# Fitting a nanobody to a NifU domain

The target, a NIF system FeS cluster assembly NifU N-terminal domain-containing protein from Pseudomonadota: MIDQLYQKAILKHAAAAIGHGAVDPADRHLTVHNPLCGDRITVSLTLEGEKISSFAHKTKACVLCQASASILAESIVNETHESLEIVYQNLKSGLSDKQLTEWPEDKWRALHIFQPVSDHKNRFTCVTLPFEATLKALNGDKS

The starting binder, a nanobody of 112 residues: EVQLVESGGGLVQAGGSLRLSCVASGISVSMMDVAWYRQPPGNERDWVATIADLGTAEADSVKGRFTVSRDNAKNTLYLQMNSLEPEDTATYYCWDFKHDIWGQGTLVTVSS

Structure prediction before any mutation:
Amino acid sequence: MIDQLYQKAILKHAAAAIGHGAVDPADRHLTVHNPLCGDRITVSLTLEGEKISSFAHKTKACVLCQASASILAESIVNETHESLEIVYQNLKSGLSDKQLTEWPEDKWRALHIFQPVSDHKNRFTCVTLPFEATLKALNGDKS
Amino acid sequence: EVQLVESGGGLVQAGGSLRLSCVASGISVSMMDVAWYRQPPGNERDWVATIADLGTAEADSVKGRFTVSRDNAKNTLYLQMNSLEPEDTATYYCWDFKHDIWGQGTLVTVSS
């Protein structure tokens, strides 16, 4: 296995903690809890038209969720609900099909670091939770 | 009440070594995932190293010189800093990102 390079990348992204904090005032704010592993994430964001203009998260979660939230925060500005849904569906299918290395946009390529997670279905939600929380928040869900 | 307290900072000459401690209370360090950050004077916080269940990692600027470790018996995390350079001068913080708890920081000054 070549897992050390992926492990280092995951730890580096988790520690970078891009977007950690809160946006106040926020147009959308939601806390989501994964009851299976205890991970919790709060997302807050603003919208300018249909585009996300700012984004923050607070995670109390494993390193996979932290890394995923950081990558999301790094690249989410200027996405729309529709475009983020496409990214989310690609992430889900990439995990299931073990093909996280091909992304239509360069800014989402960092998600390839989760390739080893594809062998561990019980950890998929750790990676997807930040995207799920954000999409639910964009849908108007409230904490 | 959960707290993290850093210590071990001080003045050291270039080429020297220091070991920073992050002592936890109210929680076992075995339950924590911790990143060390540093804030150079007048600059933003920079990531230094992480110790978590997945393993350890260090920033490229400190790789080979800094090592993170955990001592469960003393409920303490360590940052061993070797071959110190003036560019390593900063206030060093530990952050338990699993529980979102920050320490208050310890100042390290490296003189040429």

The site includes a helical stretch of the target from Q7 to A15, the following loop with A17 and H20, and a second segment from T59 to Q66. At the outset, the binder's framework residues Y37 and W47 lie against target A15, and its CDR2 covers target L11. In CDR3, W95 meets target A17 and H20, while F97 meets target V63 and Q66.

All structures and outcomes here are computed predictions, untested by experiment. Numbering is sequential along each chain, and residues belong to the binder unless marked as the target's. Each design is made from and compared with the incumbent, the best design so far.

## 1. A35→V

Q: True or false: the A35→V design is predicted to bind less tightly than the starting nanobody.

A: False; it is predicted to bind far more tightly and becomes the incumbent. In CDR1, alanine only grazes target A15, whereas valine packs against it. The added methyl groups probably fill a gap beside this small target residue. The backbone of E58 also gains a hydrogen bond to target K8.

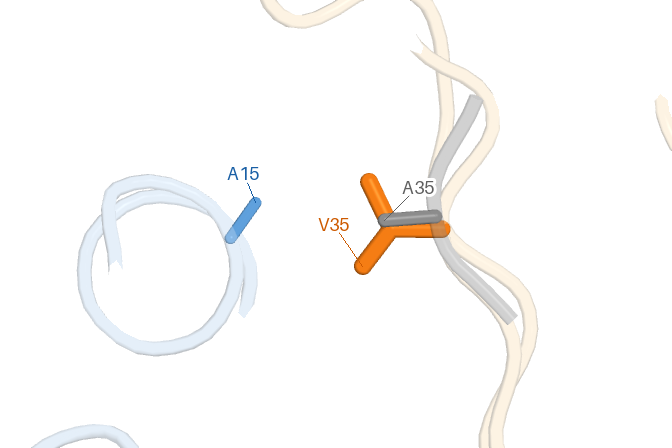
A35→V beside target A15, with the old side chain gray, the new one orange and the target blue. Throughout, dashed lines are the polar contacts of just the one model drawn; the description keeps to bonds found in a majority of the models.

## 2. V35→I/E58→I

Q: What does V35→I/E58→I do to predicted affinity?

A: It decreases. I35 still rests on target A15, but CDR2 position 58 loses its backbone hydrogen bond to target K8. Backbone bonds from T56 to target Q7 and from F97 to target Q66 also disappear. Either mutation could be responsible.

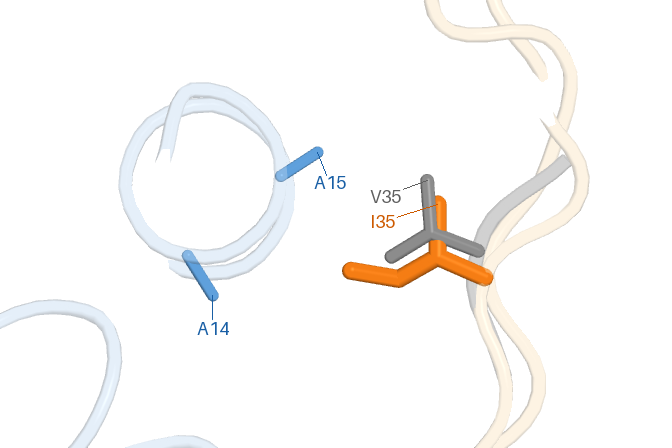
V35→I with target A14 and A15.

## 3. V29→A/L54→I

Q: Is V29→A/L54→I likely to hurt the interaction?

A: No, it is predicted to help, and both mutations are carried forward. In CDR2, I54 keeps leucine's contacts with target Q7, I10, L11 and V63 and also reaches target I2. Next door, D53 gains a salt bridge to target R123. CDR1 position 29 makes no lasting contact either way, so isoleucine's fit to this hydrophobic patch is a plausible but unisolated cause.

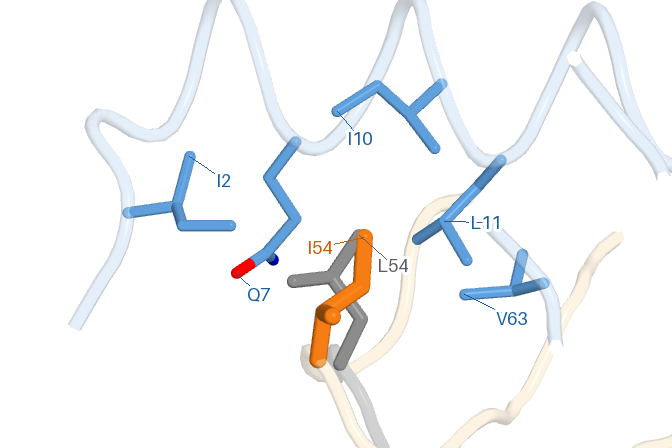
L54→I with target I2, Q7, I10, L11 and V63.

## 4. A52→S/K98→R

Q: After A52→S/K98→R, is the binder expected to attach better?

A: No, about as before, so the incumbent stays. Serine at CDR2 position 52 touches target V63 as alanine does. CDR3 position 98 trades a backbone hydrogen bond with target A61 for packing on target A61 and C62 and a salt bridge to target D39. The gains and losses may cancel.

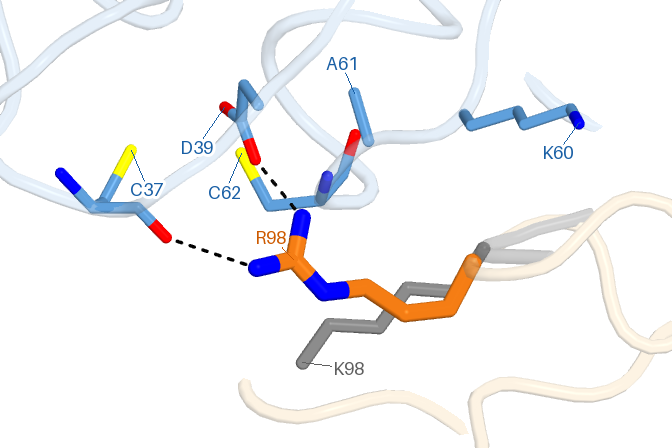
K98→R with target C37, D39, K60, A61 and C62.

## 5. V35→F/T50→S

Q: True or false: V35→F/T50→S loosens predicted binding.

A: True. F35 spreads beyond target A15 to target L11, A14 and V63, and S50 in CDR2 stays on target L11. However, W95 leaves target A17 and D100 leaves target K60, even as other CDR3 contacts form. The ring may displace CDR3, though losing threonine's methyl could also matter.

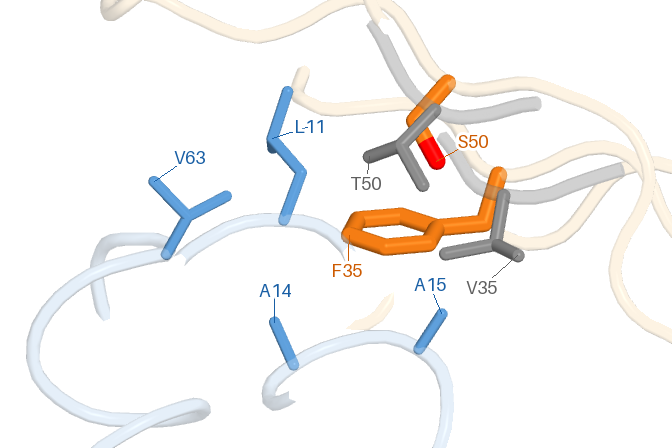
V35→F/T50→S with target L11, A14, A15 and V63.

## 6. T56→S/F97→Q

Q: How does T56→S/F97→Q affect affinity?

A: Predicted affinity shows no discernible change, and neither mutation is kept. CDR2 position 56 bonds to target Q7 through its backbone, which serine preserves. Q97 gives up phenylalanine's packing on target V63 but forms hydrogen bonds with target A14 and Q66. V35 and Y37 stop packing on target A15, perhaps offsetting those polar gains.

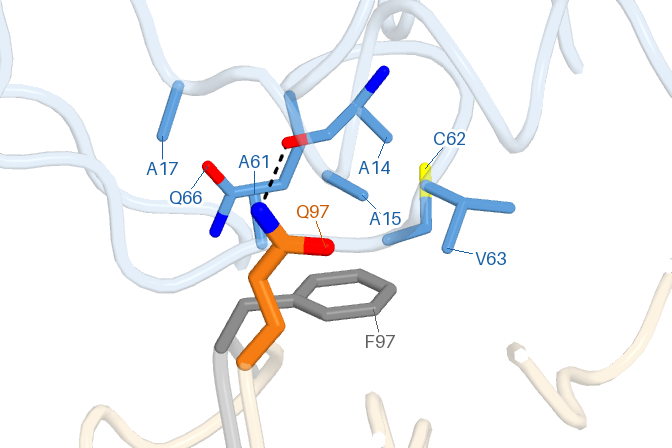
F97→Q with nearby target residues, including A14, V63 and Q66.

## 7. A59→G

Q: Should we expect A59→G to harm the interaction?

A: No, predicted binding stays about the same, and the incumbent remains. Neither residue at this CDR2 position holds a contact with the target, so the methyl seems dispensable. K98 picks up packing on target A61 without evident benefit.

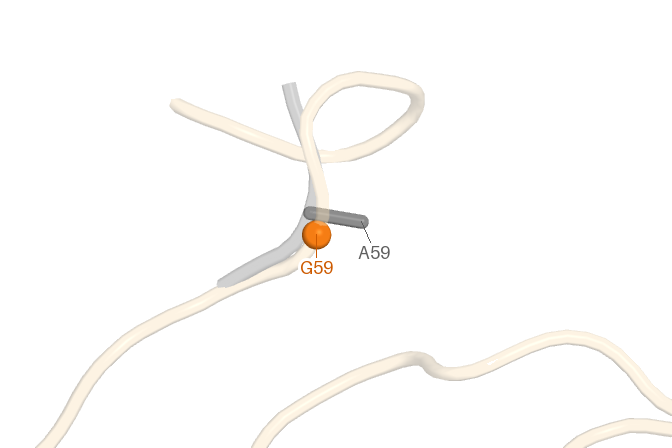
A59→G, with no target residue close enough to draw.

## 8. F97→M/K98→R

Q: Does the binder attach better after F97→M/K98→R?

A: Yes, it is predicted to, and this design becomes the incumbent. M97 retains target V63 and Q66, adds target A14, and makes backbone hydrogen bonds to target A61 and Q66. R98 exchanges lysine's backbone bond for packing on target A61 and C62, although it nears the like charge of target R123. D33 gains a hydrogen bond to the backbone of target V63, while W95 leaves target H20. Flexible methionine may settle where a rigid ring cannot, but neither mutation is tested alone.

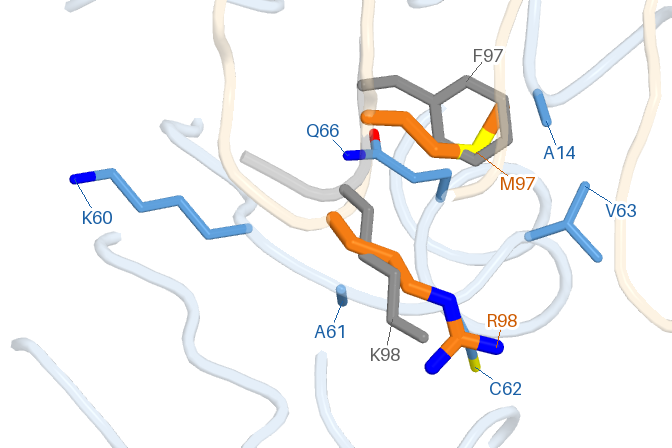
F97→M/K98→R with target A14, K60, A61, C62, V63 and Q66.

## 9. V35→P/A57→D

Q: True or false: V35→P/A57→D is predicted to bind less tightly than the incumbent.

A: True. Proline scarcely reaches target A15, where valine packs. In CDR2, D57 keeps alanine's contacts with target K8 and L11 and adds a salt bridge to target K12. Yet target K8 loses its bonds to E58 and D60, and T50 leaves target L11. The new charge pair apparently cannot repay these losses.

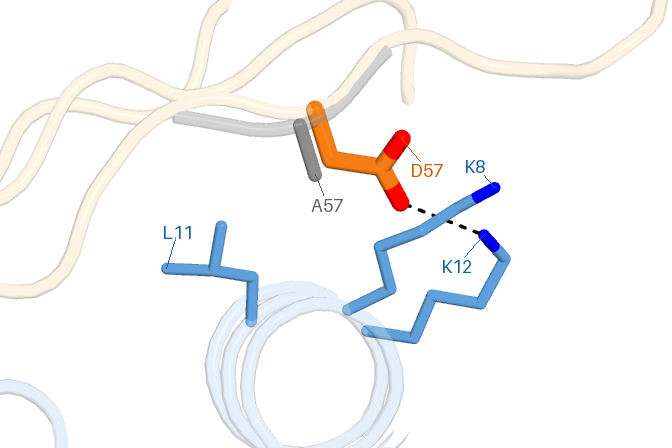
A57→D with target K8, L11 and K12.

## 10. A52→L/T56→Y

Q: What is the effect of A52→L/T56→Y on affinity?

A: Predicted affinity falls sharply. In the incumbent, A52 sits against target V63 and the T56 backbone bonds to target Q7. Larger side chains may crowd this close approach, but the complex cannot be modelled reliably, so there are no new contacts to confirm that.

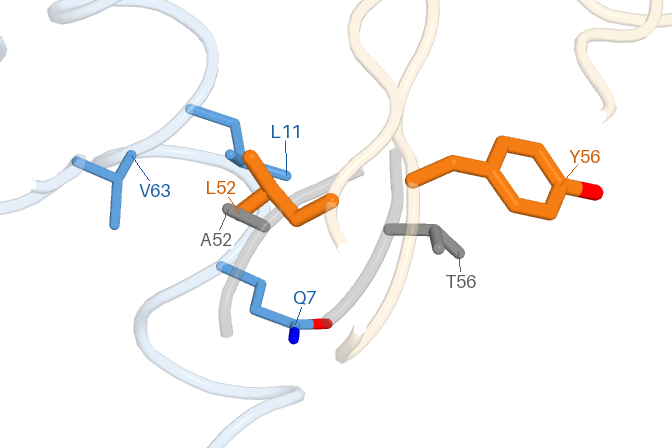
A52→L/T56→Y with target Q7, L11 and V63.

## 11. I54→T/G55→Y

Q: Is I54→T/G55→Y likely to damage the interaction?

A: Yes, the predicted damage is large. Isoleucine packs on target I10, L11 and V63, whereas the smaller, polar threonine holds no stable contact. Y55, like the glycine before it, only brushes target L11. The D53 salt bridge to target R123 and the T56 bond to target Q7 also go. Losing a hydrophobic anchor is one plausible cause, and losing glycine's flexibility is another.

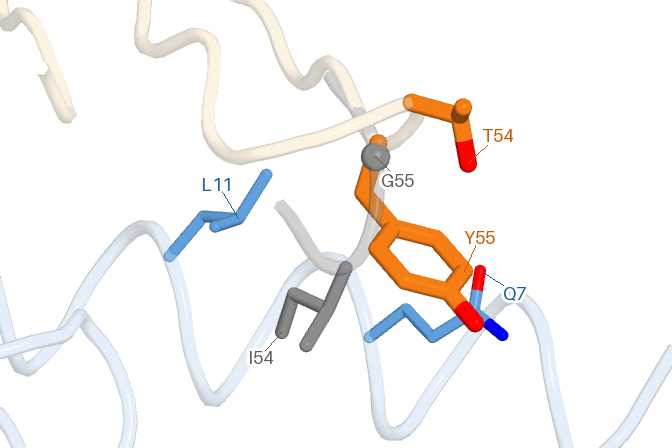
I54→T/G55→Y with target Q7 and L11, the old binder laid onto the new pose.

## 12. I54→Y

Q: With I54→Y, should we expect better attachment?

A: No, the binder is predicted to attach less well. Tyrosine keeps target I10 and V63 and adds target Q7 and L64, but gives up target L11. D53 again loses target R123. This lone mutation suggests that the patch suits a compact aliphatic side chain better than a large ring with a polar tip.

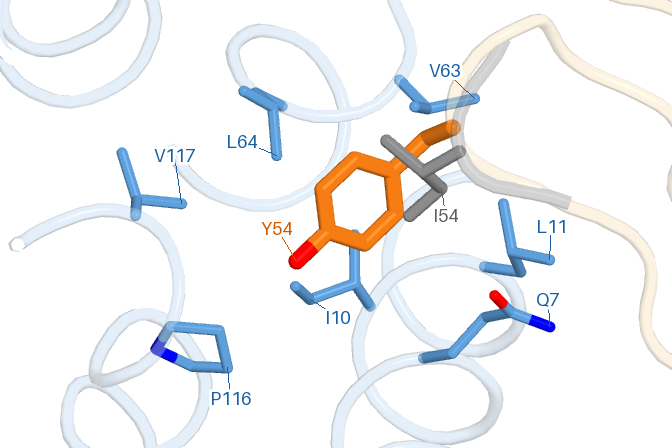
I54→Y with nearby target residues, including Q7, I10, L11, V63 and L64.

## 13. A57→M/E58→G

Q: True or false: A57→M/E58→G weakens predicted binding.

A: True. M57 touches target K8 but loses target L11, and position 58 no longer bonds to target K8. The backbone bond to target Q7 passes from T56 to I54, suggesting that CDR2 shifts against the helix.

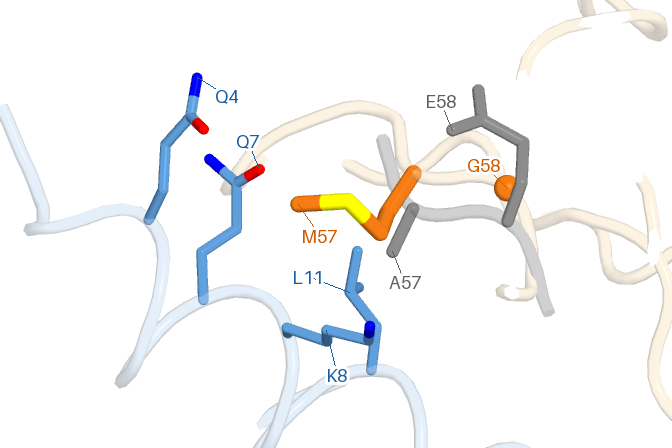
A57→M/E58→G with target Q4, Q7, K8 and L11.

## 14. E58→G/W95→D

Q: How does affinity respond to E58→G/W95→D?

A: Predicted affinity decreases. This time G58 keeps the backbone bond to target K8. Aspartate, short and charged, does not replace tryptophan's packing on target A17, and V35 comes away from target A15. The missing ring is a reasonable suspect, though the pair leaves that unproven.

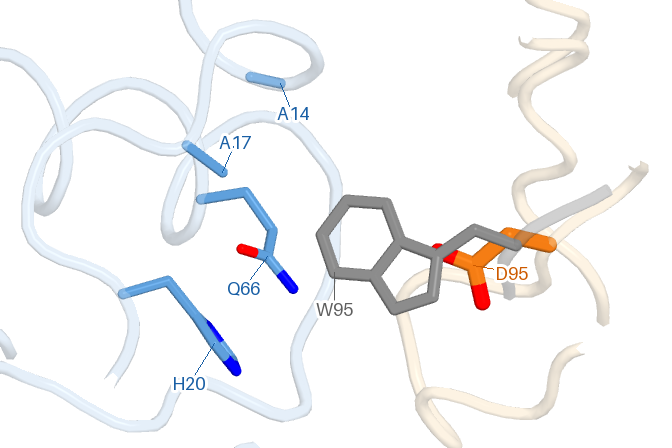
W95→D with target A14, A17, H20 and Q66.

## 15. A57→P/M97→Y

Q: Would A57→P/M97→Y hurt the interaction?

A: Yes, predicted binding is far worse. No trustworthy arrangement of the complex emerges, so we can reason only from the old contacts. Proline may distort the backbone where A57 meets target K8 and L11, and tyrosine may not fit methionine's place among target A14, V63 and Q66.

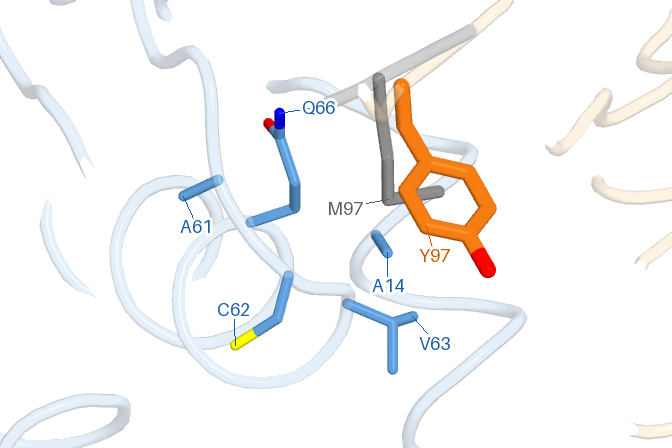
M97→Y with target A14, A61, C62, V63 and Q66.

## 16. A57→Y/D100→P

Q: Does A57→Y/D100→P make the binder hold on better?

A: No, it is predicted to hold on much less well. Y57 adds target K12 to alanine's contacts, and CDR3 position 100 still touches target K60. But V35 and Y37 both stop packing on target A15, and E58 loses its bond to target K8. Tyrosine may wedge the helix away, or proline may reshape CDR3.

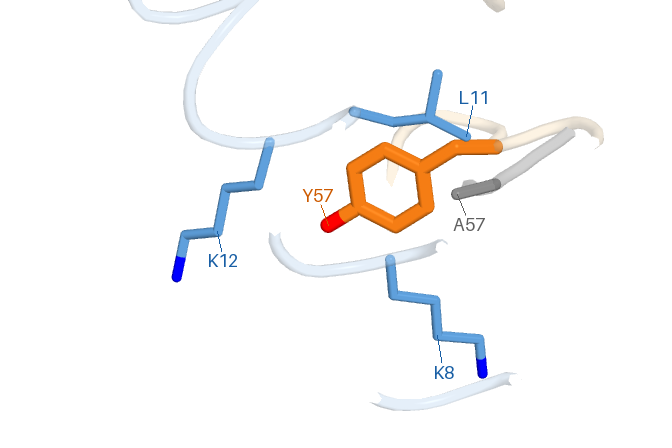
A57→Y with target K8, L11 and K12.

## 17. T56→S/H99→T

Q: True or false: T56→S/H99→T is expected to bind less tightly than the incumbent.

A: False; predicted binding is roughly equal, and the incumbent stays. S56 preserves the backbone bond to target Q7, and CDR3 position 99 only skims target K60 with either residue. Neither side chain appears to contribute much.

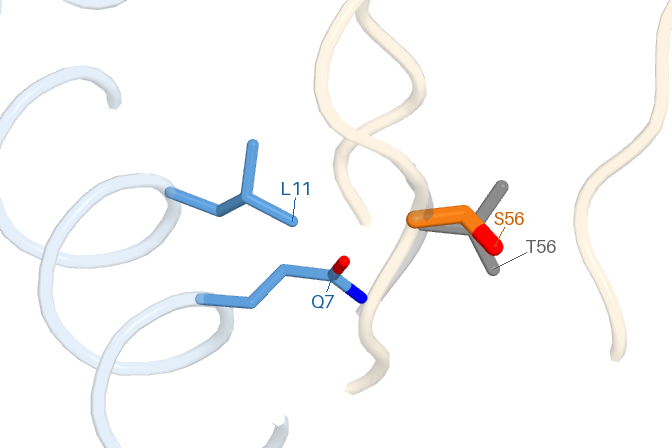
T56→S with target Q7 and L11.

## 18. D53→A/D100→N

Q: What happens to affinity with D53→A/D100→N?

A: It is predicted to decrease. Alanine cannot form aspartate's salt bridge with target R123, while N100 maintains the packing on target K60. The lost bridge is the more visible explanation, although both mutations remove a negative charge near a positive target residue.

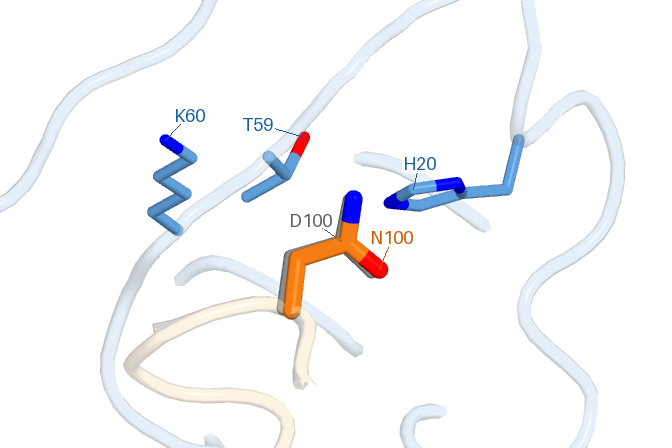
D100→N with target H20, T59 and K60.

## What this target wants

Design 8 is the best overall, carrying V29→A/A35→V/L54→I/F97→M/K98→R. It is predicted to bind far better than the starting nanobody, and its interface is modelled with confidence.

Its sequence: EVQLVESGGGLVQAGGSLRLSCVASGISASMMDVVWYRQPPGNERDWVATIADIGTAEADSVKGRFTVSRDNAKNTLYLQMNSLEPEDTATYYCWDMRHDIWGQGTLVTVSS

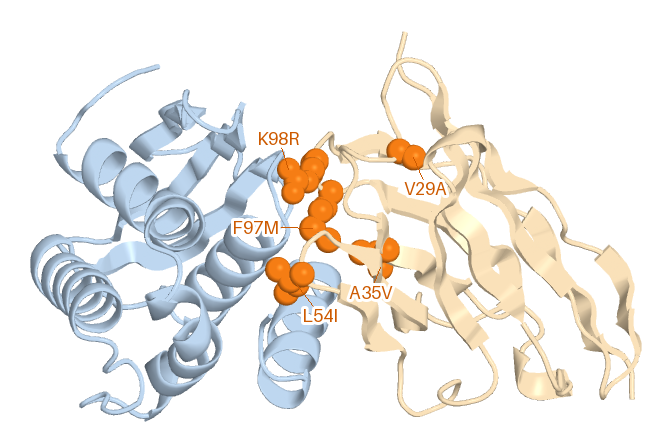
The whole final complex, with the target pale blue, the binder pale orange and side chains that differ from the start as orange spheres.

The predictions favor moderately sized hydrophobic side chains at the center of the interface. The clearest cases are valine at 35, joining Y37 and W47 around target A15, and isoleucine at 54, against target I10, L11 and V63. In CDR3, they favor M97 and R98 together along the target segment from A61 to Q66, with W95 retained on target A17.

Around this core, the favored design keeps D53 paired with target R123 and D60 with target K8, plus backbone hydrogen bonds from positions 56 and 58 to target Q7 and K8. Small changes at 56, 59 and 99 appear tolerated.

The predictions argue against tyrosine at 54. On the less certain evidence of paired mutations, they also discourage enlarging V35, A52, G55 or A57, putting threonine at 54, and introducing proline at the interface. An extra contact seems worth little if it pulls the binder off target K8, L11 or A15.